# Fitting a minibinder to the transgelin calponin-homology domain

How can a small helical protein cover exposed hydrophobic side chains while also satisfying the charged and polar groups around them? That is the problem posed by this site on the calponin-homology (CH) domain of Saccharomyces cerevisiae transgelin. The structures and binding effects described here all come from computation, not measurement.

Target sequence: PEAIQNIKIWVYKSVLKEIAPPGDLLECLKDGTVLCKLANILYEADTGEANHISWKSSKMPFVQMDQISQFLSFSRKYGVPEDELFQTIDLFEKKDPAIVFQTLKSLSRYA

Starting binder sequence: MSAEEMYRRELEIFEAAKERLGQIFYGIMDNAGLSEEGEERLNQRFLEKFAAVDRMERPTREKLRRAQQ

The two are predicted to dock like this:
Amino acid sequence: PEAIQNIKIWVYKSVLKEIAPPGDLLECLKDGTVLCKLANILYEADTGEANHISWKSSKMPFVQMDQISQFLSFSRKYGVPEDELFQTIDLFEKKDPAIVFQTLKSLSRYA
Amino acid sequence: MSAEEMYRRELEIFEAAKERLGQIFYGIMDNAGLSEEGEERLNQRFLEKFAAVDRMERPTREKLRRAQQ
């Protein structure tokens, strides 16, 4: 609970500079848009290149899953170890919520 | 070739497959002029393929994690 809240604060308040929406964090992340925004901000801070990942708000599950996958590709290149990276289905199908939170925590430490 | 190198190559193949699924999906969505029903069927097919690749990847990631110990 505290760990999840700290992740939520880091993602929304610290990086995105947005008010965190109410509700379950996994559901907020499911469409992949927040994750792509997060990656773009971190990528720009490192490289100066804005809008690295092209994303859009979509209700199409494949678009959502593909956006999550692009975030994971970014995270891998950013330095998150494979054993700390979630797979798309861990978030999208809720197969392993804990590893999703682990990935975000790891990213916050390497950022 | 070590087991670790073999598992990393397998992960690269899985990642490439998922990237190609995205490229193909958007190519069709952008160019084919699909009906609403066509778009829904395309989405469902690609979702299933993507998830299947992701599930096939899971044992390889676990084996790599153990090999890195």

The 69-residue binder meets the target with two helices. Each variant is made from the current lead, the best design so far, and compared with it. All substitutions are in the binder, and target residues are labelled as such.

## 1. Aspartate 54 to glutamine

Asp54, in the second helix, hydrogen-bonds to target Gln87 and the backbone of target Thr88 and Ile89. Can a longer, neutral side chain serve?

Result: The substitution is predicted to be deleterious. Gln54 only grazes target Thr88 and Ile89, and the binder shifts. Glutamine may be too long to reproduce the hydrogen-bond geometry.

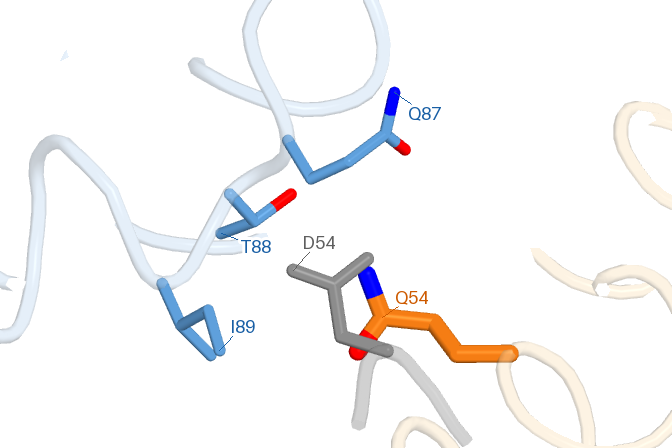
Aspartate 54 to glutamine, with the old side chain gray, the new one orange, and target Gln87, Thr88 and Ile89 blue. Here and below, any dashes link polar atoms that lie close in one sampled model; the description keeps to bonds found in a majority of the models.

## 2. Glycine 22 to tyrosine, asparagine 43 to isoleucine

Gly22, in the first helix, skims target Phe62 and Asp66. Asn43, in the second, touches target Met60 and Phe62 and hydrogen-bonds to the latter's backbone. What does more hydrophobic bulk do?

Result: The variant comes out far behind in the prediction. The binder cannot be placed reliably, so there are no contacts to show which substitution is responsible.

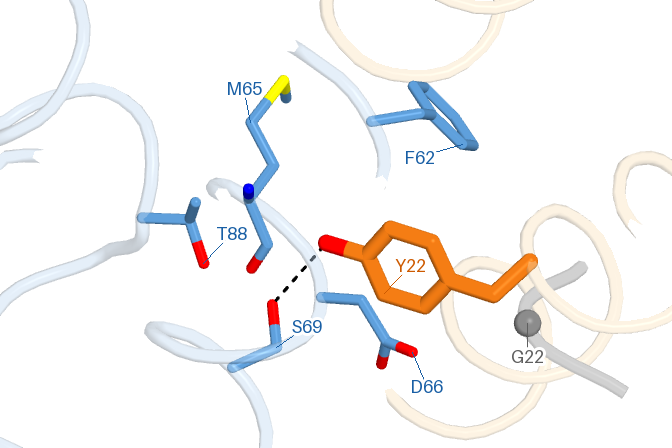
Glycine 22 to tyrosine, with target Phe62, Met65 and Asp66.

## 3. Asparagine 43 to leucine

Asn43 offers its amide to the backbone of target Phe62. How does a nonpolar residue of similar size compare?

Result: The modelled interface deteriorates sharply. Leu43 rests against target Pro61 and Phe62, but the hydrogen bond is gone. In this setting, packing apparently fails to replace it.

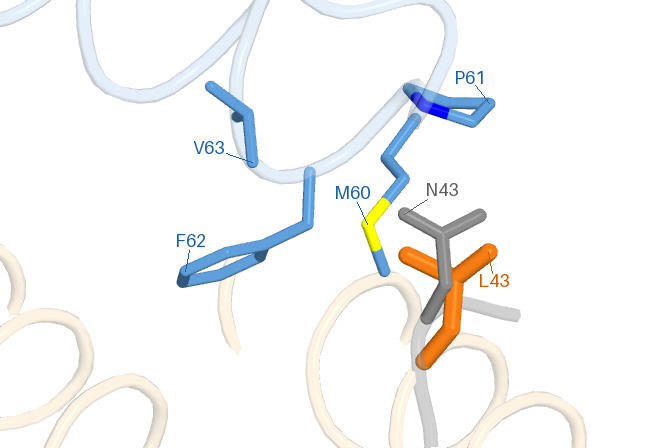
Asparagine 43 to leucine, with target Met60 through Val63.

## 4. Asparagine 43 to aspartate

Asn43 meets target Met60 and Phe62 where a target helix begins. What happens with the same shape but a negative charge?

Result: The substitution is predicted to be beneficial, and this variant becomes the current lead. Asp43 hydrogen-bonds to the backbone of both target Phe62 and Val63. A helix's first turn exposes backbone NH groups, which the carboxylate probably caps.

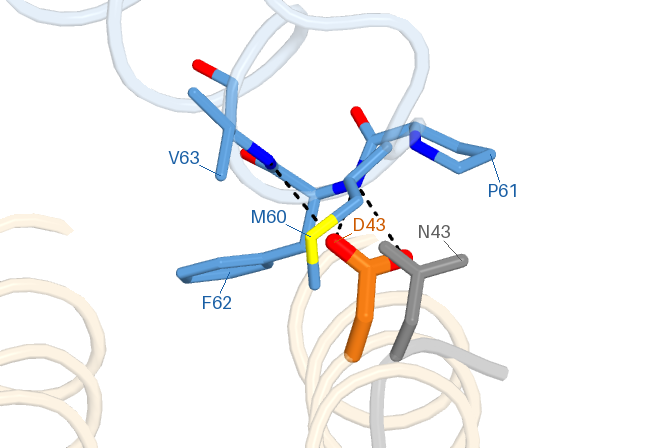
Asparagine 43 to aspartate, with target Met60 through Val63.

## 5. Methionine 29 to leucine

Met29, in the first helix, lies against target Met60. Does a shorter, branched side chain matter?

Result: The change is predicted to be neutral, so Met29 stays. Leu29 leaves target Met60 and only brushes target Lys56, suggesting that the methionine pairing contributes little.

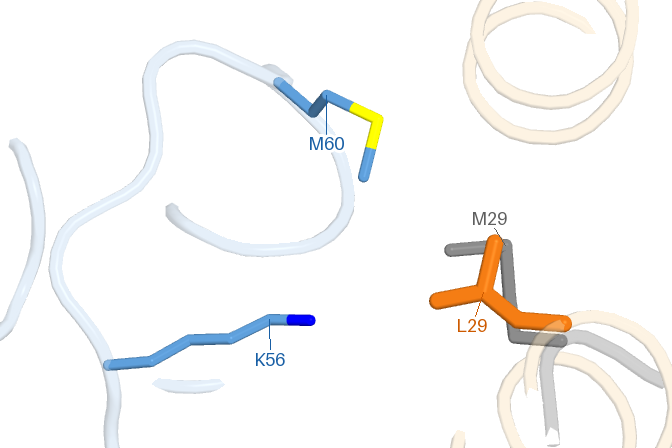
Methionine 29 to leucine, with target Lys56 and Met60.

## 6. Glutamate 39 to methionine, aspartate 43 to isoleucine

Glu39 scarcely reaches target Met60, while Asp43, a turn away, bonds to the target backbone. How do two hydrophobic replacements fare?

Result: The modelled interaction gets much weaker. Met39 finds no lasting partner, and Ile43 touches only target Met60. Losing both the cap and its surrounding packing is a likely cause, though neither substitution is isolated.

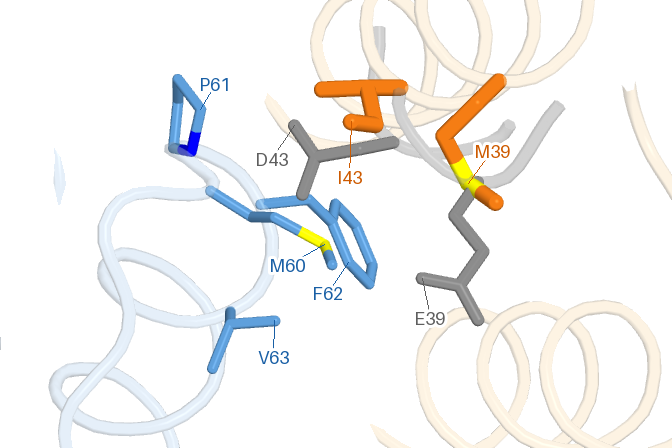
Glutamate 39 to methionine and aspartate 43 to isoleucine, with target Met60 through Val63.

## 7. Aspartate 43 to leucine, leucine 47 to valine

Asp43 caps the target helix, and nearby Leu47 contacts target Pro61, Phe62 and Met65. What if the first turns nonpolar and the second shrinks?

Result: The variant is about level by the score, and the current lead stands. Leu43 covers target Met60, Pro61 and Phe62, Val47 keeps its predecessor's partners, and binder Leu21 reaches target Phe62. Given variant 3, the smaller neighbor may let leucine pack well enough to offset the missing hydrogen bonds.

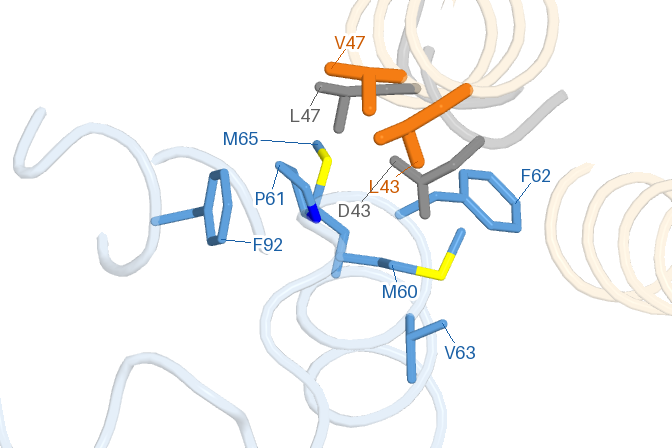
Aspartate 43 to leucine and leucine 47 to valine, with target Met60, Pro61, Phe62 and Met65.

## 8. Phenylalanine 50 to tryptophan, arginine 61 to lysine

In the second helix, Phe50 sits among target Phe62, Met65, Ser69 and Thr88, and Arg61 forms a salt bridge with target Glu82. What follows from a larger ring and a smaller cation?

Result: The pair is inferior by the score. Trp50 loses target Thr88, and Lys61 lacks the bonds to target Glu82. The indole may fit poorly, but the two effects are not separated.

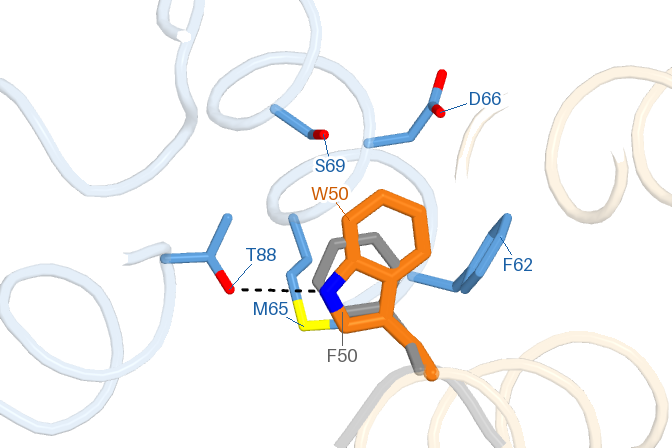
Phenylalanine 50 to tryptophan, with target Phe62, Met65, Ser69 and Thr88.

## 9. Aspartate 43 to alanine, glutamate 57 to aspartate

Asp43 bonds to the backbone of target Phe62 and Val63, and Glu57, farther along the second helix, leans on target Gln87. What does shortening both do?

Result: The combination is predicted to be strongly deleterious. Asp57 gains a hydrogen bond to target Gln87, but Ala43 reaches only target Met60. Alanine cannot cap the helix and is probably too small to compensate through packing.

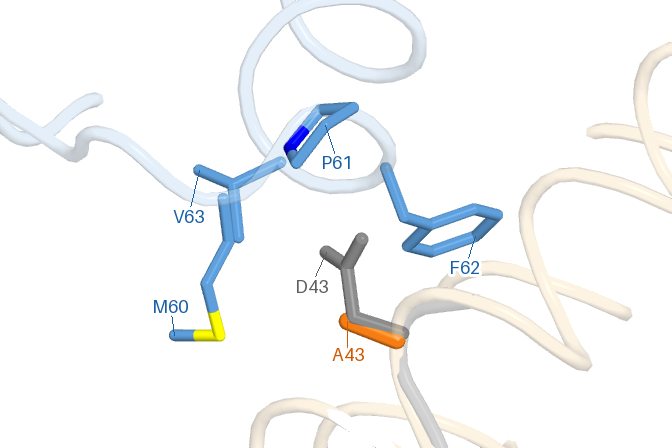
Aspartate 43 to alanine, with target Met60 through Val63.

## 10. Leucine 21 to glutamine, phenylalanine 25 to arginine

In the first helix, Leu21 grazes target Phe62, and Phe25 covers target Phe62 and Val63. Do polar side chains suit this face?

Result: The modelled interface deteriorates greatly. Gln21 makes no consistent contact, Arg25 retains only target Phe62, and binder Asp43 loses its bond to target Val63. This patch seems to prefer nonpolar cover.

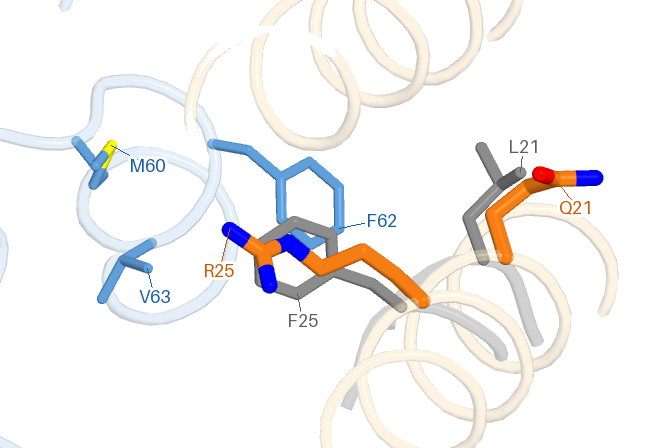
Leucine 21 to glutamine and phenylalanine 25 to arginine, with target Met60, Phe62 and Val63.

## 11. Glutamate 15 to histidine, arginine 61 to lysine

Glu15, in the first helix, hydrogen-bonds to target Ser73 and pairs with target Arg76. Arg61 pairs with target Glu82 but lies near that same positive Arg76. How does this charged cluster respond?

Result: The variant comes out ahead in the prediction, and both substitutions carry forward. His15 contacts and hydrogen-bonds to target Arg76. Lys61 keeps the salt bridge, bonds to the backbone of target Glu82 and Leu85, and no longer crowds target Arg76. Reduced repulsion may help, but lysine behaves differently in variant 8, so credit belongs to the pair.

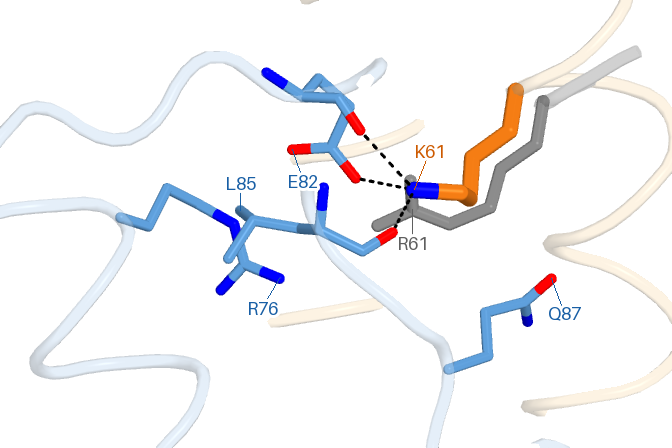
Arginine 61 to lysine, with target Arg76, Glu82, Leu85 and Gln87.

## 12. Tyrosine 26 to histidine, aspartate 54 to asparagine

Tyr26, in the first helix, lightly touches target Lys56, Val63 and Asp66, while Asp54 hydrogen-bonds to target Gln87 and Thr88. What do a smaller ring and a neutral amide change?

Result: The modelled interaction holds about steady, and neither substitution is kept. His26 bonds to target Asp66, and Asn54 to target Thr88. Gains may balance losses, or length may matter more than charge at position 54.

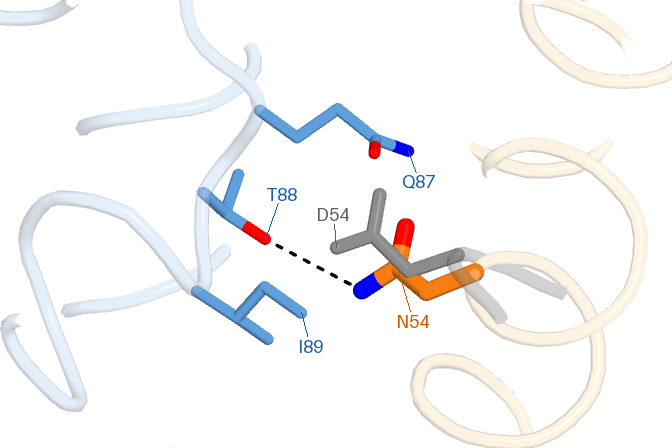
Aspartate 54 to asparagine, with target Gln87, Thr88 and Ile89.

## 13. Histidine 15 to tryptophan

His15 rests on target Arg76 and hydrogen-bonds to it. What does a broader ring offer?

Result: The substitution is predicted to be neutral, and His15 remains. Trp15 spans target Arg76 and Glu82 without the hydrogen bond, while binder Leu11 loses target Glu82. This looks like an even trade.

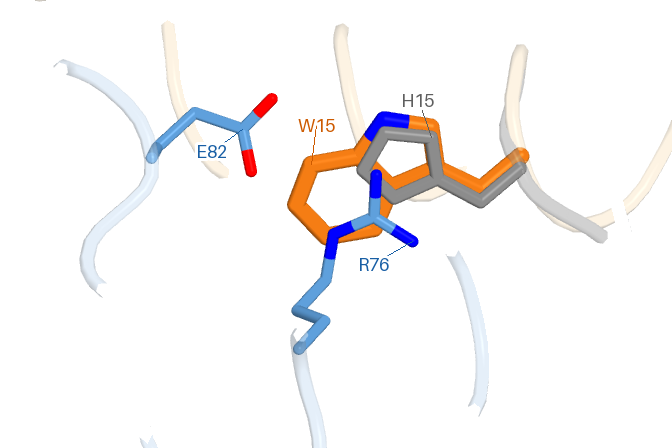
Histidine 15 to tryptophan, with target Arg76 and Glu82.

## 14. Glycine 22 to arginine, aspartate 43 to isoleucine

Gly22 lies just within reach of target Phe62 and Asp66, and Asp43 supplies the helix cap. What comes of adding a cation and removing an anion?

Result: This variant is far inferior by the score. Arg22 forms a salt bridge with target Asp66 and a hydrogen bond to target Gln70. However, Ile43 loses the cap and contact with target Phe62, and binder Asp54 loses hydrogen bonds. These losses plausibly outweigh the gains.

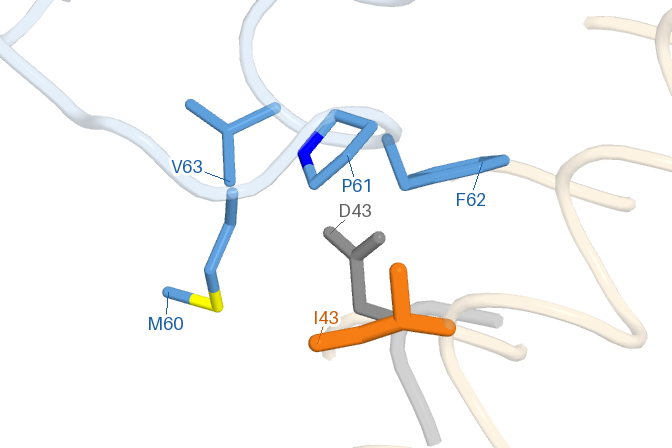
Aspartate 43 to isoleucine, with target Met60 through Val63.

## 15. Leucine 11 to proline, aspartate 54 to proline

Leu11 contacts target Glu82, and Asp54 bonds to target Gln87 and Thr88. What does a proline in each helix do?

Result: The modelled interaction becomes far weaker. Pro11 still touches target Glu82, but Pro54 has no stable partner and the binder shifts. Proline lacks a backbone NH, so helix distortion may compound the lost bonds.

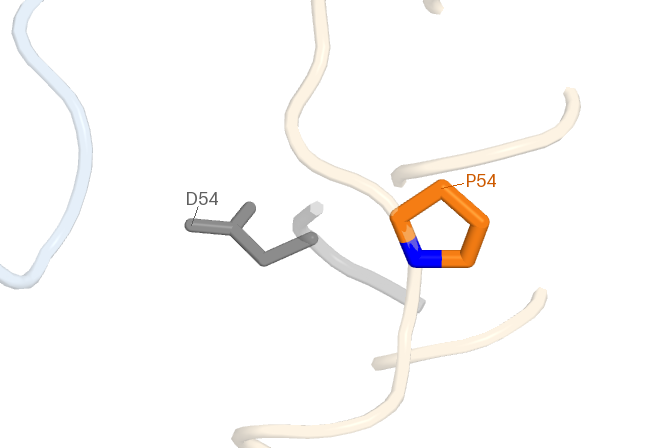
Aspartate 54 to proline, with the previous binder overlaid on the new pose.

## 16. Aspartate 43 to valine, arginine 58 to glutamine

Asp43 engages the target backbone, while Arg58, also in the second helix, bonds to target Gln87 and pairs with target Asp90. Can uncharged residues fill these roles?

Result: The variant falls behind in the prediction. Val43 touches only target Met60, and Gln58 makes glancing contacts with no salt bridge. Either loss could contribute.

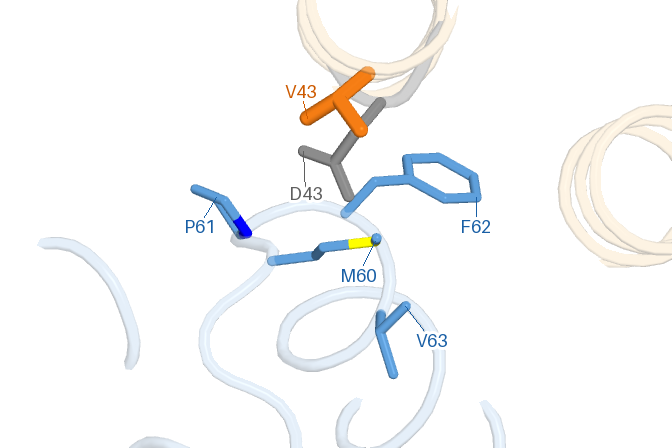
Aspartate 43 to valine, with target Met60 through Val63.

## 17. Glutamate 57 to arginine

Glu57 touches target Gln87 and sits near the like charge of target Glu82. What does reversing its charge do?

Result: The reversal is predicted to be deleterious. Arg57 forms a salt bridge with target Glu82, but binder Asp54 loses its bonds to target Gln87, and binder Arg58 its bridge to target Asp90. The new pairing appears to disturb a more valuable network.

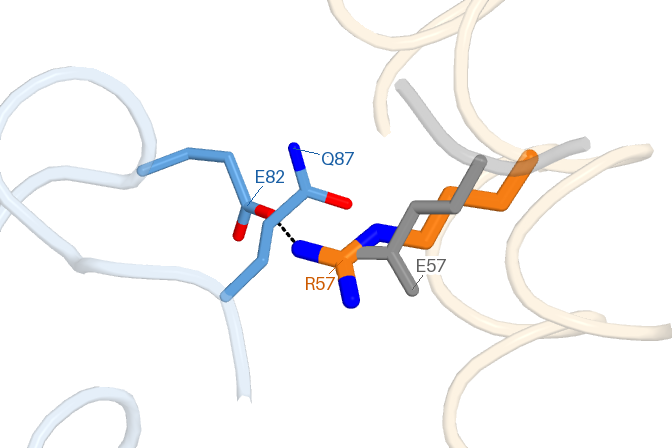
Glutamate 57 to arginine, with target Glu82 and Gln87.

## 18. Leucine 47 to alanine, alanine 51 to valine

Leu47 contacts target Pro61, Phe62 and Met65, whereas Ala51 has no regular partner. What happens when bulk moves one turn along the second helix?

Result: The modelled interface improves, and both substitutions are kept. Ala47 still touches target Phe62, Val51 spans target Met65 and Ile89, and binder Leu21 gains target Phe62. Redistributed packing probably outweighs the hydrogen bonds that binder Asp54 gives up, though neither substitution is tested alone.

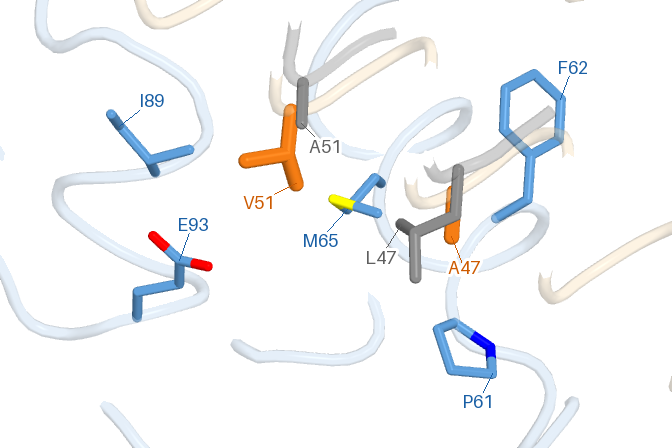
Leucine 47 to alanine and alanine 51 to valine, with target Pro61, Phe62, Met65 and Ile89.

## What the target asks of a binder

Variant 18 is the best overall and is far superior to the start by the score. It carries His15, Asp43, Ala47, Val51 and Lys61.

Final binder sequence: MSAEEMYRRELEIFHAAKERLGQIFYGIMDNAGLSEEGEERLDQRFAEKFVAVDRMERPTKEKLRRAQQ

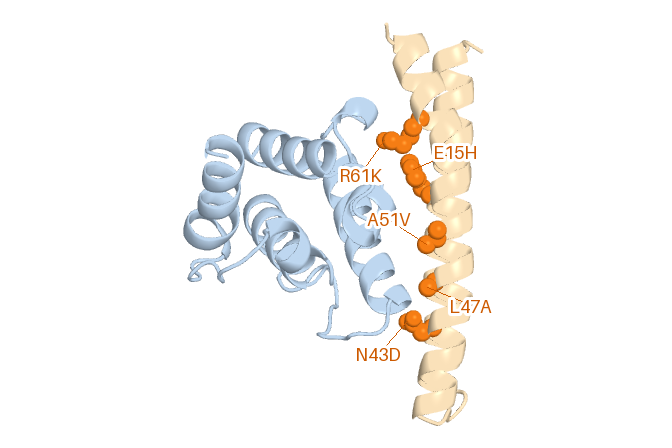
The final complex, with the target pale blue, the binder pale orange, and side chains that differ from the start as orange spheres.

The predictions favor a nonpolar cradle around target Phe62, built from binder Leu21, Phe25, Phe46, Ala47 and Phe50. A small residue at 47 paired with valine at 51 extends the packing across target Met65 and Ile89.

They also favor short hydrogen-bond acceptors where target helices begin: Asp43 for the backbone of target Phe62 and Val63, and Asp54 for that of target Thr88 and Ile89. At the charged edge, the preferred design pairs binder Arg55, Arg58 and Lys61 with target Glu93, Asp90 and Glu82, respectively, and sets His15 against target Arg76.

Variants with alanine, valine or isoleucine at binder position 43 all rank lower, though each has a second substitution, and leucine there holds level only alongside Val47. Other paired changes suggest avoiding polar residues at 21 and 25, tryptophan at 50 and prolines within the helices. The predictions also disfavor glutamine at 54, and a new salt bridge that comes at the cost of neighboring bonds.